Side-chain changes in an antibody Fv against a bacterial cupin domain-containing protein

The target was a bacterial cupin domain-containing protein: MKIVRWDAAAHRFSPEKMQKVGLFSSERFFLDLYCLEPGQSQKPHAHDGSDKVYLVVEGRGRFRVAGEEQSLGAGEGVMAGAGDVHGIANDSEERLVVLTLMAPPPQ

The starting Fv, numbered sequentially along each chain, was the first template: VH: QVQLVQSGAEVKKPGSSVKVSCKASGYDANIYDLHWVRQAPGQGLEWMGEILSKLFGTDYNQRFKGRVTITADESTSTAYMELSSLRSEDTAVYYCARLENTEDGFYSIWGQGTLVTVSS VL: DIVMTQTPLSLSVTPGQPASISCRSSQSLLVSSGKNHLHWYLQKPGQSPQLLIYEASNRASGVPDRFSGSGSGTDFTLKISRVEAEDVGVYYCMQNRGASVTFGQGTKLEIK

Computed backbone of the complex, before any changes:
């Protein structure tokens, strides 16, 4: 069996851009940690055939899904369904860590 | 009550540029989720682009091939749309509009429109 | 881009009679929350567009109840139960689900 770490020791950050730490993947999904320093973001985009789930582990971020924006913190999450335009931004002064599932993976 | 007030009508020569302003006023003078839409005489509405937010940036209709630039000045609550390399077919009324999805509904406020005439 | 197709492009209606306008999208406008990102506007002569119906079926504030919207996914309808003289103008459907916003071609409503 494959075992992964997703606690603080697995978090990775860069001053240049947000980081993605791979946890699990297959032909049917991936599960990553997205790690964002303050001011980092992933610009809104869509995946026509894939659902994406964001689950906040640490910090607080701004999530845009299908034109709606909300600030979400640890213990909160949101899903962008196939074709929904979505983005994530760390507009706080603290680090943001988000478990991110996408099924199926992008083509 | 929120209002979007646009700059006045302009007459331009082919090959030049125009910059239209859109000032938000009122208790919610927000210049984000702001879109630019144009309407040629007797024609329908054509979306040009938007500014979503400071961190999410701008997005453009690819039909304009990089001729459109949308900017915002938070200090004056004013957004700008600049259209370069003007052609006669760019003669239109240019609108700014706040088009915002919310949990409880949809917010839609339009400016009065700015006529831009491109003639030789 | 999501293509929006309105039918008819023109209507001539006797006052007091109903009118119906169809809007079809090339892709579903139903987002995962269950909302349809489809909105109807009226542009009266010489004016900016004004919102009539948002999210397919909700009347905007101040819009008379003779206006109603229906449909989901790719097929949407705006109905006016009894057309009045003040309803003259061009009706547009608009989608804002996609990365770009698109409008239908417009339906011009006239009184005969």
């Amino acid at each position: 069996m494959k075992i992964v770490r997703w606690d603080a020791a697995a978090h990775r950050f860069s001053p240049e851009k947000m980081q993605k730490v791979g946890l699990f993947s297959s032909e049917r999904f991936f599960l990553d940690l997205y790690c964002l320093e303050p001011g980092q973001s992933q610009k809104p985009h869509a995946h026509d055939g894939s659902d994406k789930v964001y689950l906040v582990v640490e910090g607080r971020g701004r999530f845009r899904v299908a034109g709606e924006e909300q600030s979400l913190g640890a213990g909160e999450g949101v899903m962008a369904g196939a074709g929904d335009v979505h983005g994530i931004a760390n507009d706080s002064e603290e680090r943001l860590v988000v478990l991110t599932l996408m099924a199926p993976p992008p083509q | 009550q929120v209002q979007l007030v646009q700059s006045g009508a302009e007459v331009k020569k082919p090959g030049s540029s125009v910059k239209v302003s859109c000032k938000a006023s009122g208790y919610d003078a927000n210049i984000y989720d702001l879109h630019w839409v144009r309407q040629a005489p007797g024609q329908g509405l054509e979306w040009m682009g938007e500014i979503l937010s400071k961190l999410f940036g701008t997005d453009y209709n690819q039909r304009f091939k990089g001729r459109v630039t949308i900017t915002a000045d938070e200090s004056t609550s004013t957004a700008y749309m600049e259209l370069s390399s003007l052609r006669s077919e760019d003669t239109a009324v240019y609108y700014c509009a706040r088009l915002e999805n919310t949990e409880d509904g949809f917010y839609s406020i339009w400016g009065q429109g700015t006529l831009v005439t491109v003639s030789s | 881009d999501i293509v929006m197709t309105q039918t008819p492009l023109s209507l001539s209606v006797t006052p007091g009679q109903p009118a119906s306008i169809s809007c079809r999208s090339s892709q579903s406008l139903l987002v995962s929350s269950g909302k349809n990102h489809l909105h109807w506007y009226l542009q009266k002569p010489g004016q900016s567009p004004q919102l009539l119906i948002y999210e397919a079926s909700n009347r905007a504030s101040g819009v008379p109840d003779r206006f109603s919207g229906s449909g989901s996914g790719t097929d949407f309808t705006l109905k006016i139960s009894r057309v009045e003289a003040e309803d003259v103008g061009v009706y547009y459907c608009m989608q804002n689900r996609g990365a770009s916003v698109t409008f239908g071609q417009g339906t011009k409503l006239e009184i005969k």

All structures and effects on binding were computed estimates, and none was tested by experiment.

Variant 1. We began with heavy-chain F56V, and its predicted consequence for complex formation was a large loss. The phenylalanine had rested against target P44, R64, E69, G87, I88 and A89. With valine, the Fv could not be placed reliably on the target, which suggested that a short branched side chain could not replace the broad ring. The template stayed as it was.

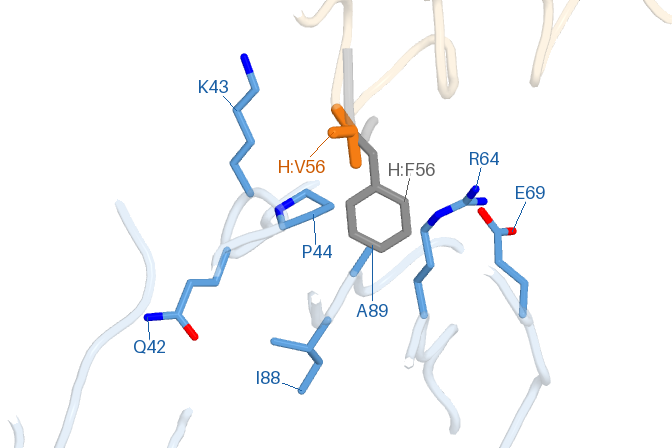
Heavy-chain F56V is laid onto the earlier pose, with the old side chain gray, the new one orange, and target Q42, K43, P44, R64, E69, I88 and A89 blue. Dashes in these pictures mark polar contacts in a single prediction; the text follows the consensus of the predictions, so the two can differ.

Variant 2. With heavy-chain L55G/N101S, predicted affinity was severely compromised. L55 had touched target A89 and D91 and made a backbone hydrogen bond to target S41, while N101 had leaned on target G67. No dependable binding arrangement emerged. Lost packing and a more flexible loop were plausible causes, but the two changes could not be separated, and both were dropped.

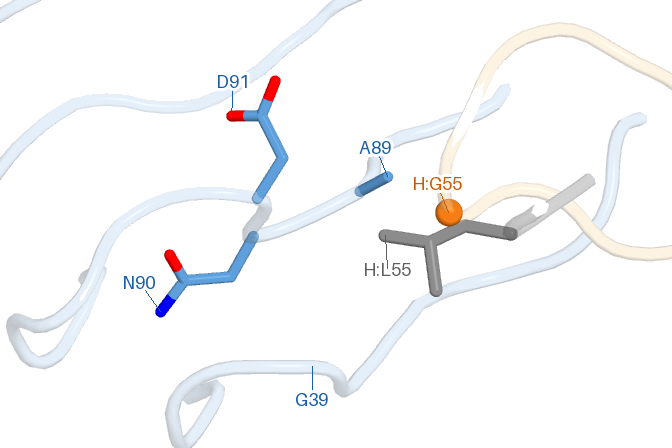
Heavy-chain L55G is shown with target G39, A89, N90 and D91.

Variant 3. For heavy-chain E103P with light-chain H37Y, modelled binding improved. Tyrosine kept the histidine's contact with target A66 and added a hydrogen bond to its backbone. Proline still only grazed target E68, but removed a negative charge near that acid. Light-chain R97 also gained a hydrogen bond to the backbone of target G83. Either change could have helped, and both entered the template.

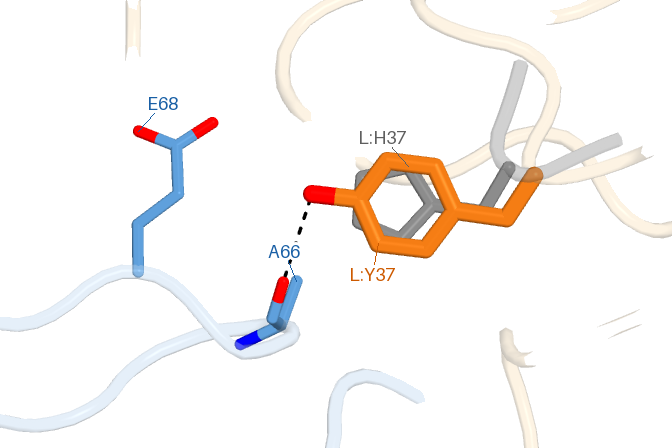
Light-chain H37Y is shown with target A66 and E68.

Variant 4. Light-chain A99L came out as a predicted affinity gain. The alanine, in CDR-L3, had scarcely reached target V85, whereas leucine settled against it. This change stood alone and so earned the credit, probably because the longer side chain brought two nonpolar surfaces together. It was carried forward.

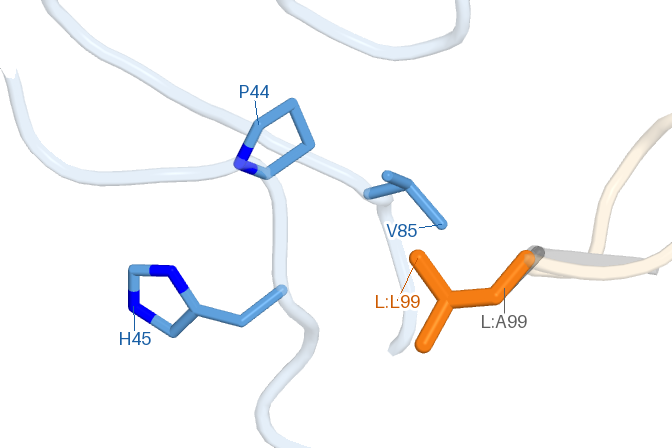
Light-chain A99L appears beside target P44, H45 and V85.

Variant 5. For heavy-chain L52K/Y107F, the computed consequence was a loss of binding. Position 107 made no lasting target contact with either ring. Lysine, like leucine, lay against target P44 and R64, presumably at the cost of bringing a positive charge near an arginine. In the same loop, CDR-H2, L55 lost its contact with target G39 and its backbone bond to target S41. Neither change was kept.

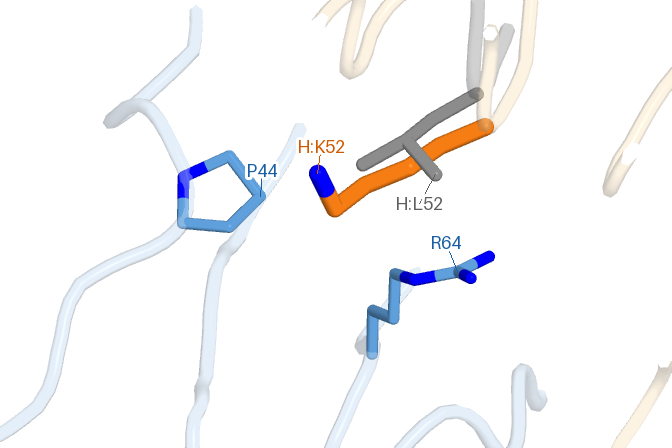
Heavy-chain L52K is shown with target P44 and R64.

Variant 6. With heavy-chain T58I, expected affinity was compromised. The backbone hydrogen bond to target K43 survived, but neighboring contacts rearranged. Heavy-chain S53 gained a hydrogen bond to target E69 and heavy-chain D59 a salt bridge to target K43, while heavy-chain L55 exchanged target G39 and S41 for R62. Threonine may have helped to seat the loop, and it stayed.

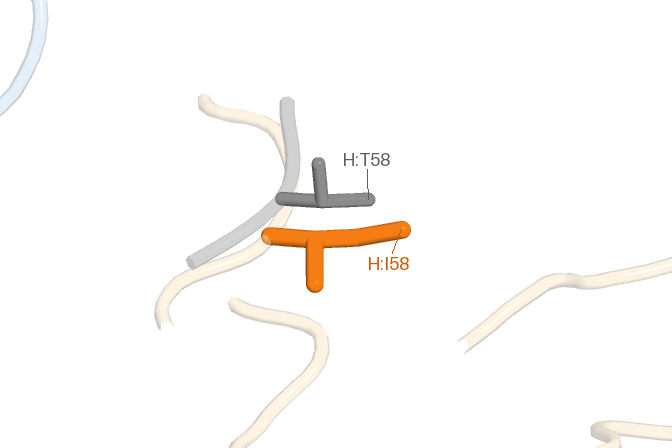
Heavy-chain T58I is shown with no target residue close enough to draw.

Variant 7. For the heavy-chain A29S variant, binding was predicted to persist essentially unchanged. Neither residue at this CDR-H1 position touched the target consistently, so the added hydroxyl apparently had nothing there to engage. The template retained alanine.

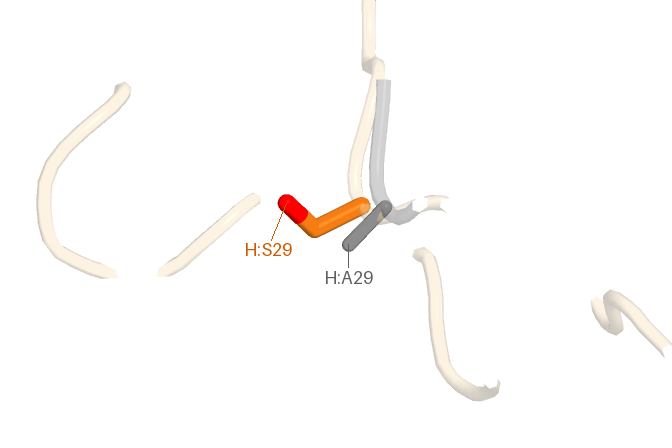
Heavy-chain A29S appears without target residues, none being near enough to draw.

Variant 8. Heavy-chain P103K with light-chain Y37M registered as roughly neutral for predicted affinity. Proline had by now settled against target E68, which lysine only brushed. Methionine lost the tyrosine's hydrogen bond to target A66 and most of its packing. The thinner contacts did not explain the tie, though they suggested that this bond was dispensable. The template was unchanged.

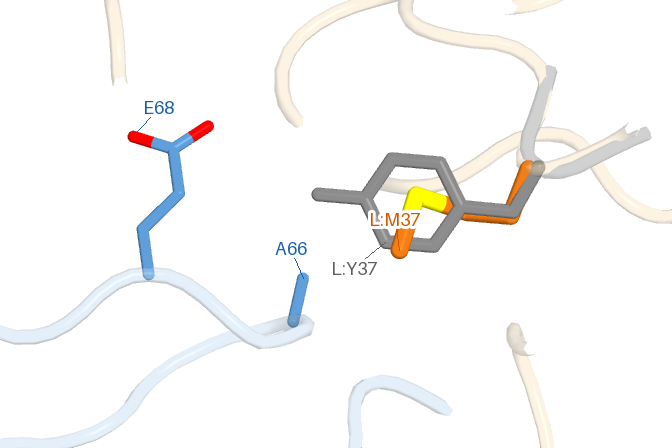
Light-chain Y37M is shown with target A66 and E68.

Variant 9. For heavy-chain N30T/E100K, the predicted consequence for complex formation was a gain. In CDR-H3, E100 had lacked a steady target partner. Lysine formed a salt bridge with target E69 and a hydrogen bond to the backbone of target G67. These apparently outweighed its closeness to the positive target R64 and the loss of a bond from light-chain R97 to the backbone of target A82. Position 30 stayed unengaged, making E100K the likelier contributor, although it was not tested alone. Both changes joined the template.

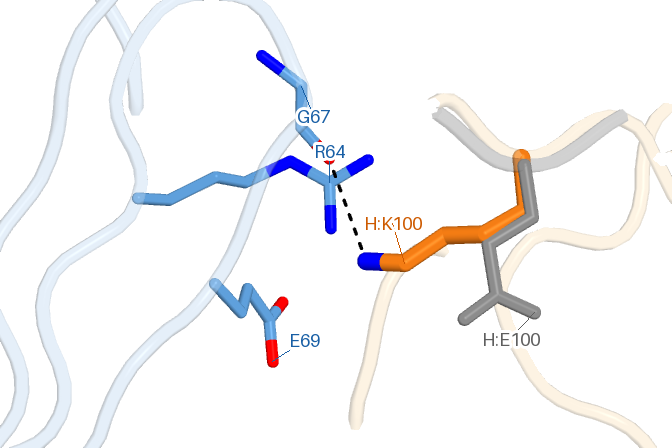
Heavy-chain E100K is shown among target R64, G67 and E69.

Variant 10. With heavy-chain N101H and light-chain Y37S, modelled affinity declined. Histidine extended the asparagine's contact with target G67 to include E68, but the small serine no longer reached target A66. Heavy-chain K100 also lost its bonds to target G67 and E69. The hold on this stretch of the target seemed to have loosened overall, and the pair was discarded.

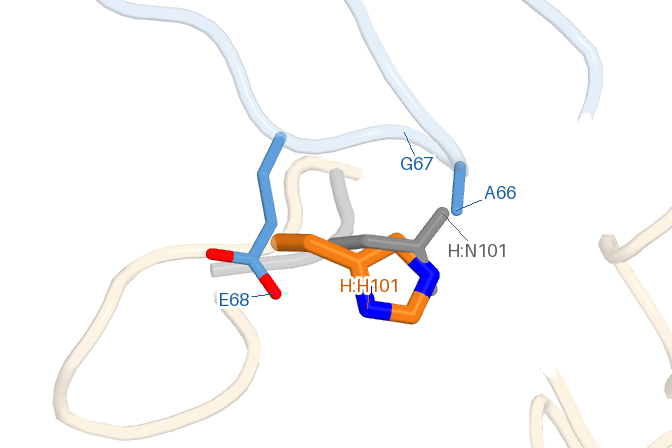
Heavy-chain N101H appears beside target A66, G67 and E68.

Variant 11. For heavy-chain N101K/P103K, binding was expected to deteriorate. K101 preserved the contact with target G67, while K103 gave up most of the proline's packing against target E68. Neither formed a salt bridge, although light-chain Y37 gained a hydrogen bond to that glutamate. Two more lysines near heavy-chain K100 may have crowded the loop with unpaired charge. The template stood.

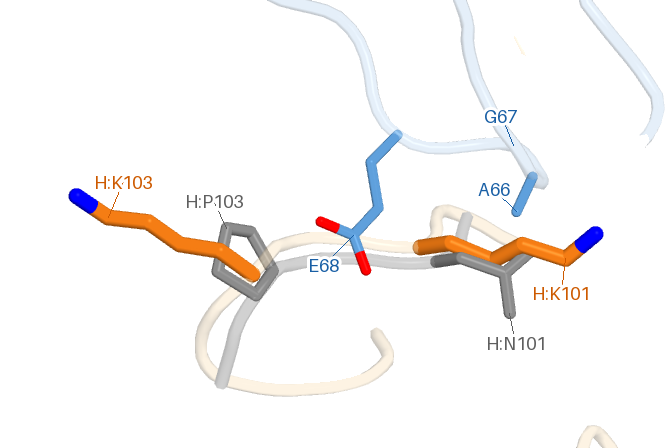
Heavy-chain N101K/P103K is shown with target A66, G67 and E68.

Variant 12. Heavy-chain L55Y with light-chain V31N was flagged as a large predicted affinity loss. Tyrosine still met target A89 and D91, but lost the leucine's contact with target G39 and backbone bond to S41. Asparagine only skimmed target A66, where valine had packed, and heavy-chain K100 let go of target G67 and E69. Excess bulk at one site or added polarity at the other could have been responsible. Neither was adopted.

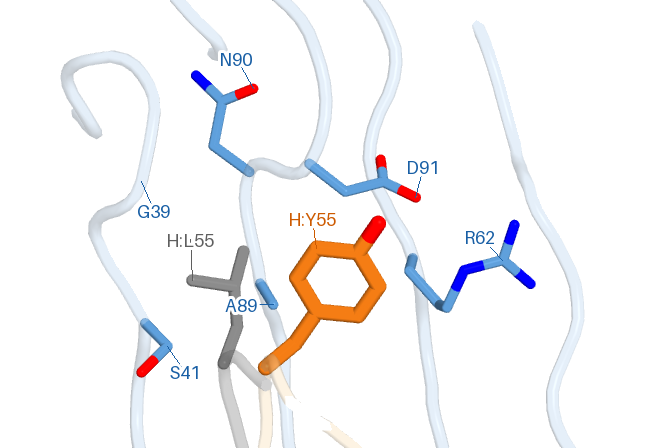
Heavy-chain L55Y is shown with target G39, S41, R62, A89, N90 and D91.

Variant 13. For heavy-chain K100V with light-chain G98R, the computed consequence was a steep loss of binding. Valine could reproduce neither of the lysine's bonds to target G67 and E69. Arginine, replacing a glycine that had grazed target V85, formed a salt bridge with target D48, while heavy-chain L55 came away from target G39 and S41. The new bridge evidently did not compensate, and both changes were dropped.

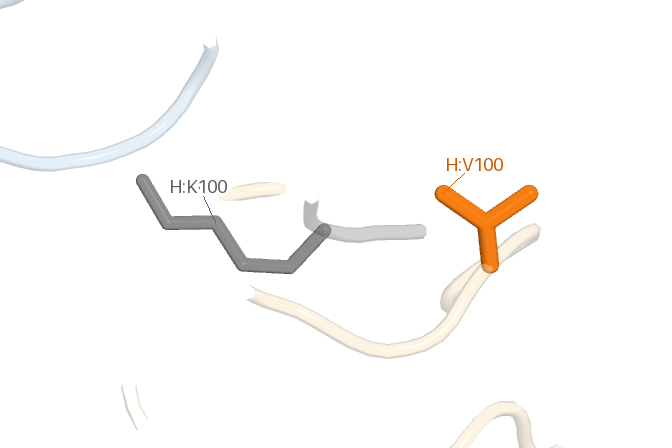
Heavy-chain K100V is shown with the old binder laid onto the new pose and no target residue close enough to draw.

Variant 14. With light-chain Y37V/R97G, predicted affinity was compromised. Valine fell short of target A66, and glycine gave up the arginine's packing against target G83. In the heavy chain, K100 lost its bonds to target G67 and E69, and P103 its packing against target E68. As in variant 10, a small residue at light-chain 37 may have left CDR-H3 less well supported. The template was retained.

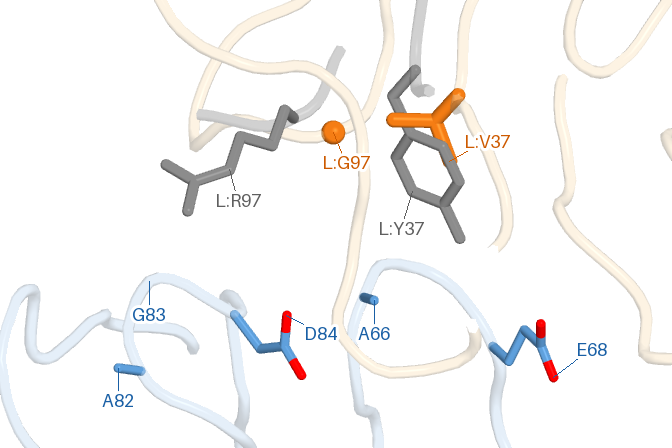
Light-chain Y37V/R97G is shown with target A66, E68, A82, G83 and D84.

Variant 15. For heavy-chain L52G/L55G, modelled binding deteriorated sharply. Position 52 now hardly reached target R64, and position 55 lost its packing against target G39, A89 and D91. Heavy-chain K100 also lost its bond to target G67. The backbone bond to target S41 survived, suggesting that it was insufficient without the leucine side chains. Both leucines stayed.

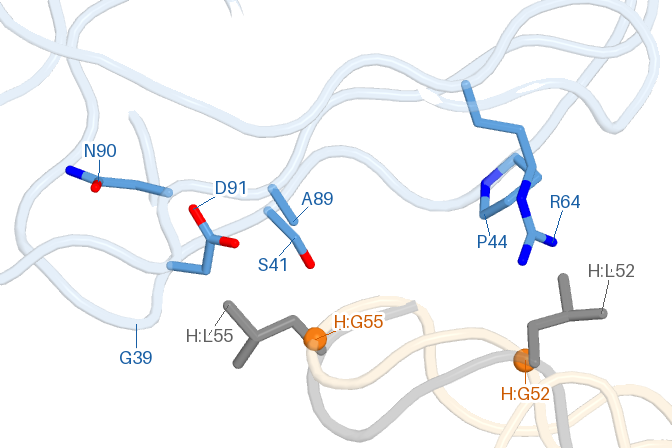
Heavy-chain L52G/L55G is shown with target G39, S41, P44, R64, A89, N90 and D91.

Variant 16. Light-chain R97W came out as a large predicted affinity loss. Tryptophan kept the contact with target G83 and added target H47 and D48, but the Fv shifted on the target, and heavy-chain L55 lost target G39 and S41. The rigid ring seemed to win local contacts at the expense of the overall fit, and it was not kept.

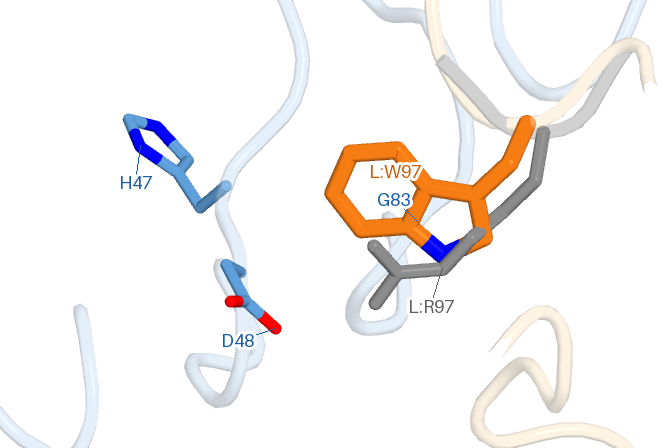
Light-chain R97W is shown with target H47, D48 and G83, the old binder laid onto the new pose.

The best design was variant 9, which carried heavy-chain N30T/E100K/E103P and light-chain H37Y/A99L and was predicted to bind far better than the start: VH: QVQLVQSGAEVKKPGSSVKVSCKASGYDATIYDLHWVRQAPGQGLEWMGEILSKLFGTDYNQRFKGRVTITADESTSTAYMELSSLRSEDTAVYYCARLKNTPDGFYSIWGQGTLVTVSS VL: DIVMTQTPLSLSVTPGQPASISCRSSQSLLVSSGKNYLHWYLQKPGQSPQLLIYEASNRASGVPDRFSGSGSGTDFTLKISRVEAEDVGVYYCMQNRGLSVTFGQGTKLEIK

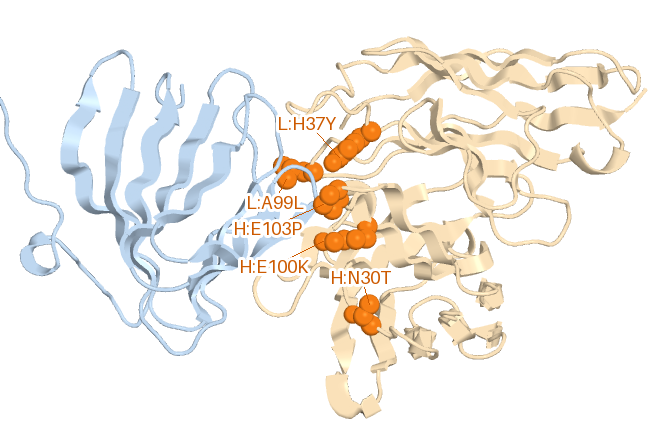
The final complex is shown with the target pale blue, the binder pale orange, and side chains that differ from the start as orange spheres.

Against this target, the predictions favored a hydrophobic core in heavy-chain CDR-H2: an aromatic F56 across target P44, R64 and G87 to A89, leucines at 52 and 55, and threonine at 58. Around it they favored charges with definite partners, notably heavy-chain K100 with target E69. Heavy-chain D33 with target R64 and light-chain K35 with target E68 fit that pattern, though neither was varied.

In the light chain, the predictions favored leucine at 99 against target V85, arginine at 97 against target G83, and a sizeable residue at 37 near target A66. Tyrosine or methionine seemed to serve there, although that position was only changed alongside others.

They argued against shrinking the CDR-H2 hydrophobic residues or placing tryptophan at light-chain 97. Less certainly, because the changes were paired, they disfavored positive charge at heavy-chain 52, a large ring at heavy-chain 55 and a cluster of lysines in CDR-H3. New contacts elsewhere never rescued predicted binding once heavy-chain L55 had lost target S41 or heavy-chain K100 had lost target G67 and E69.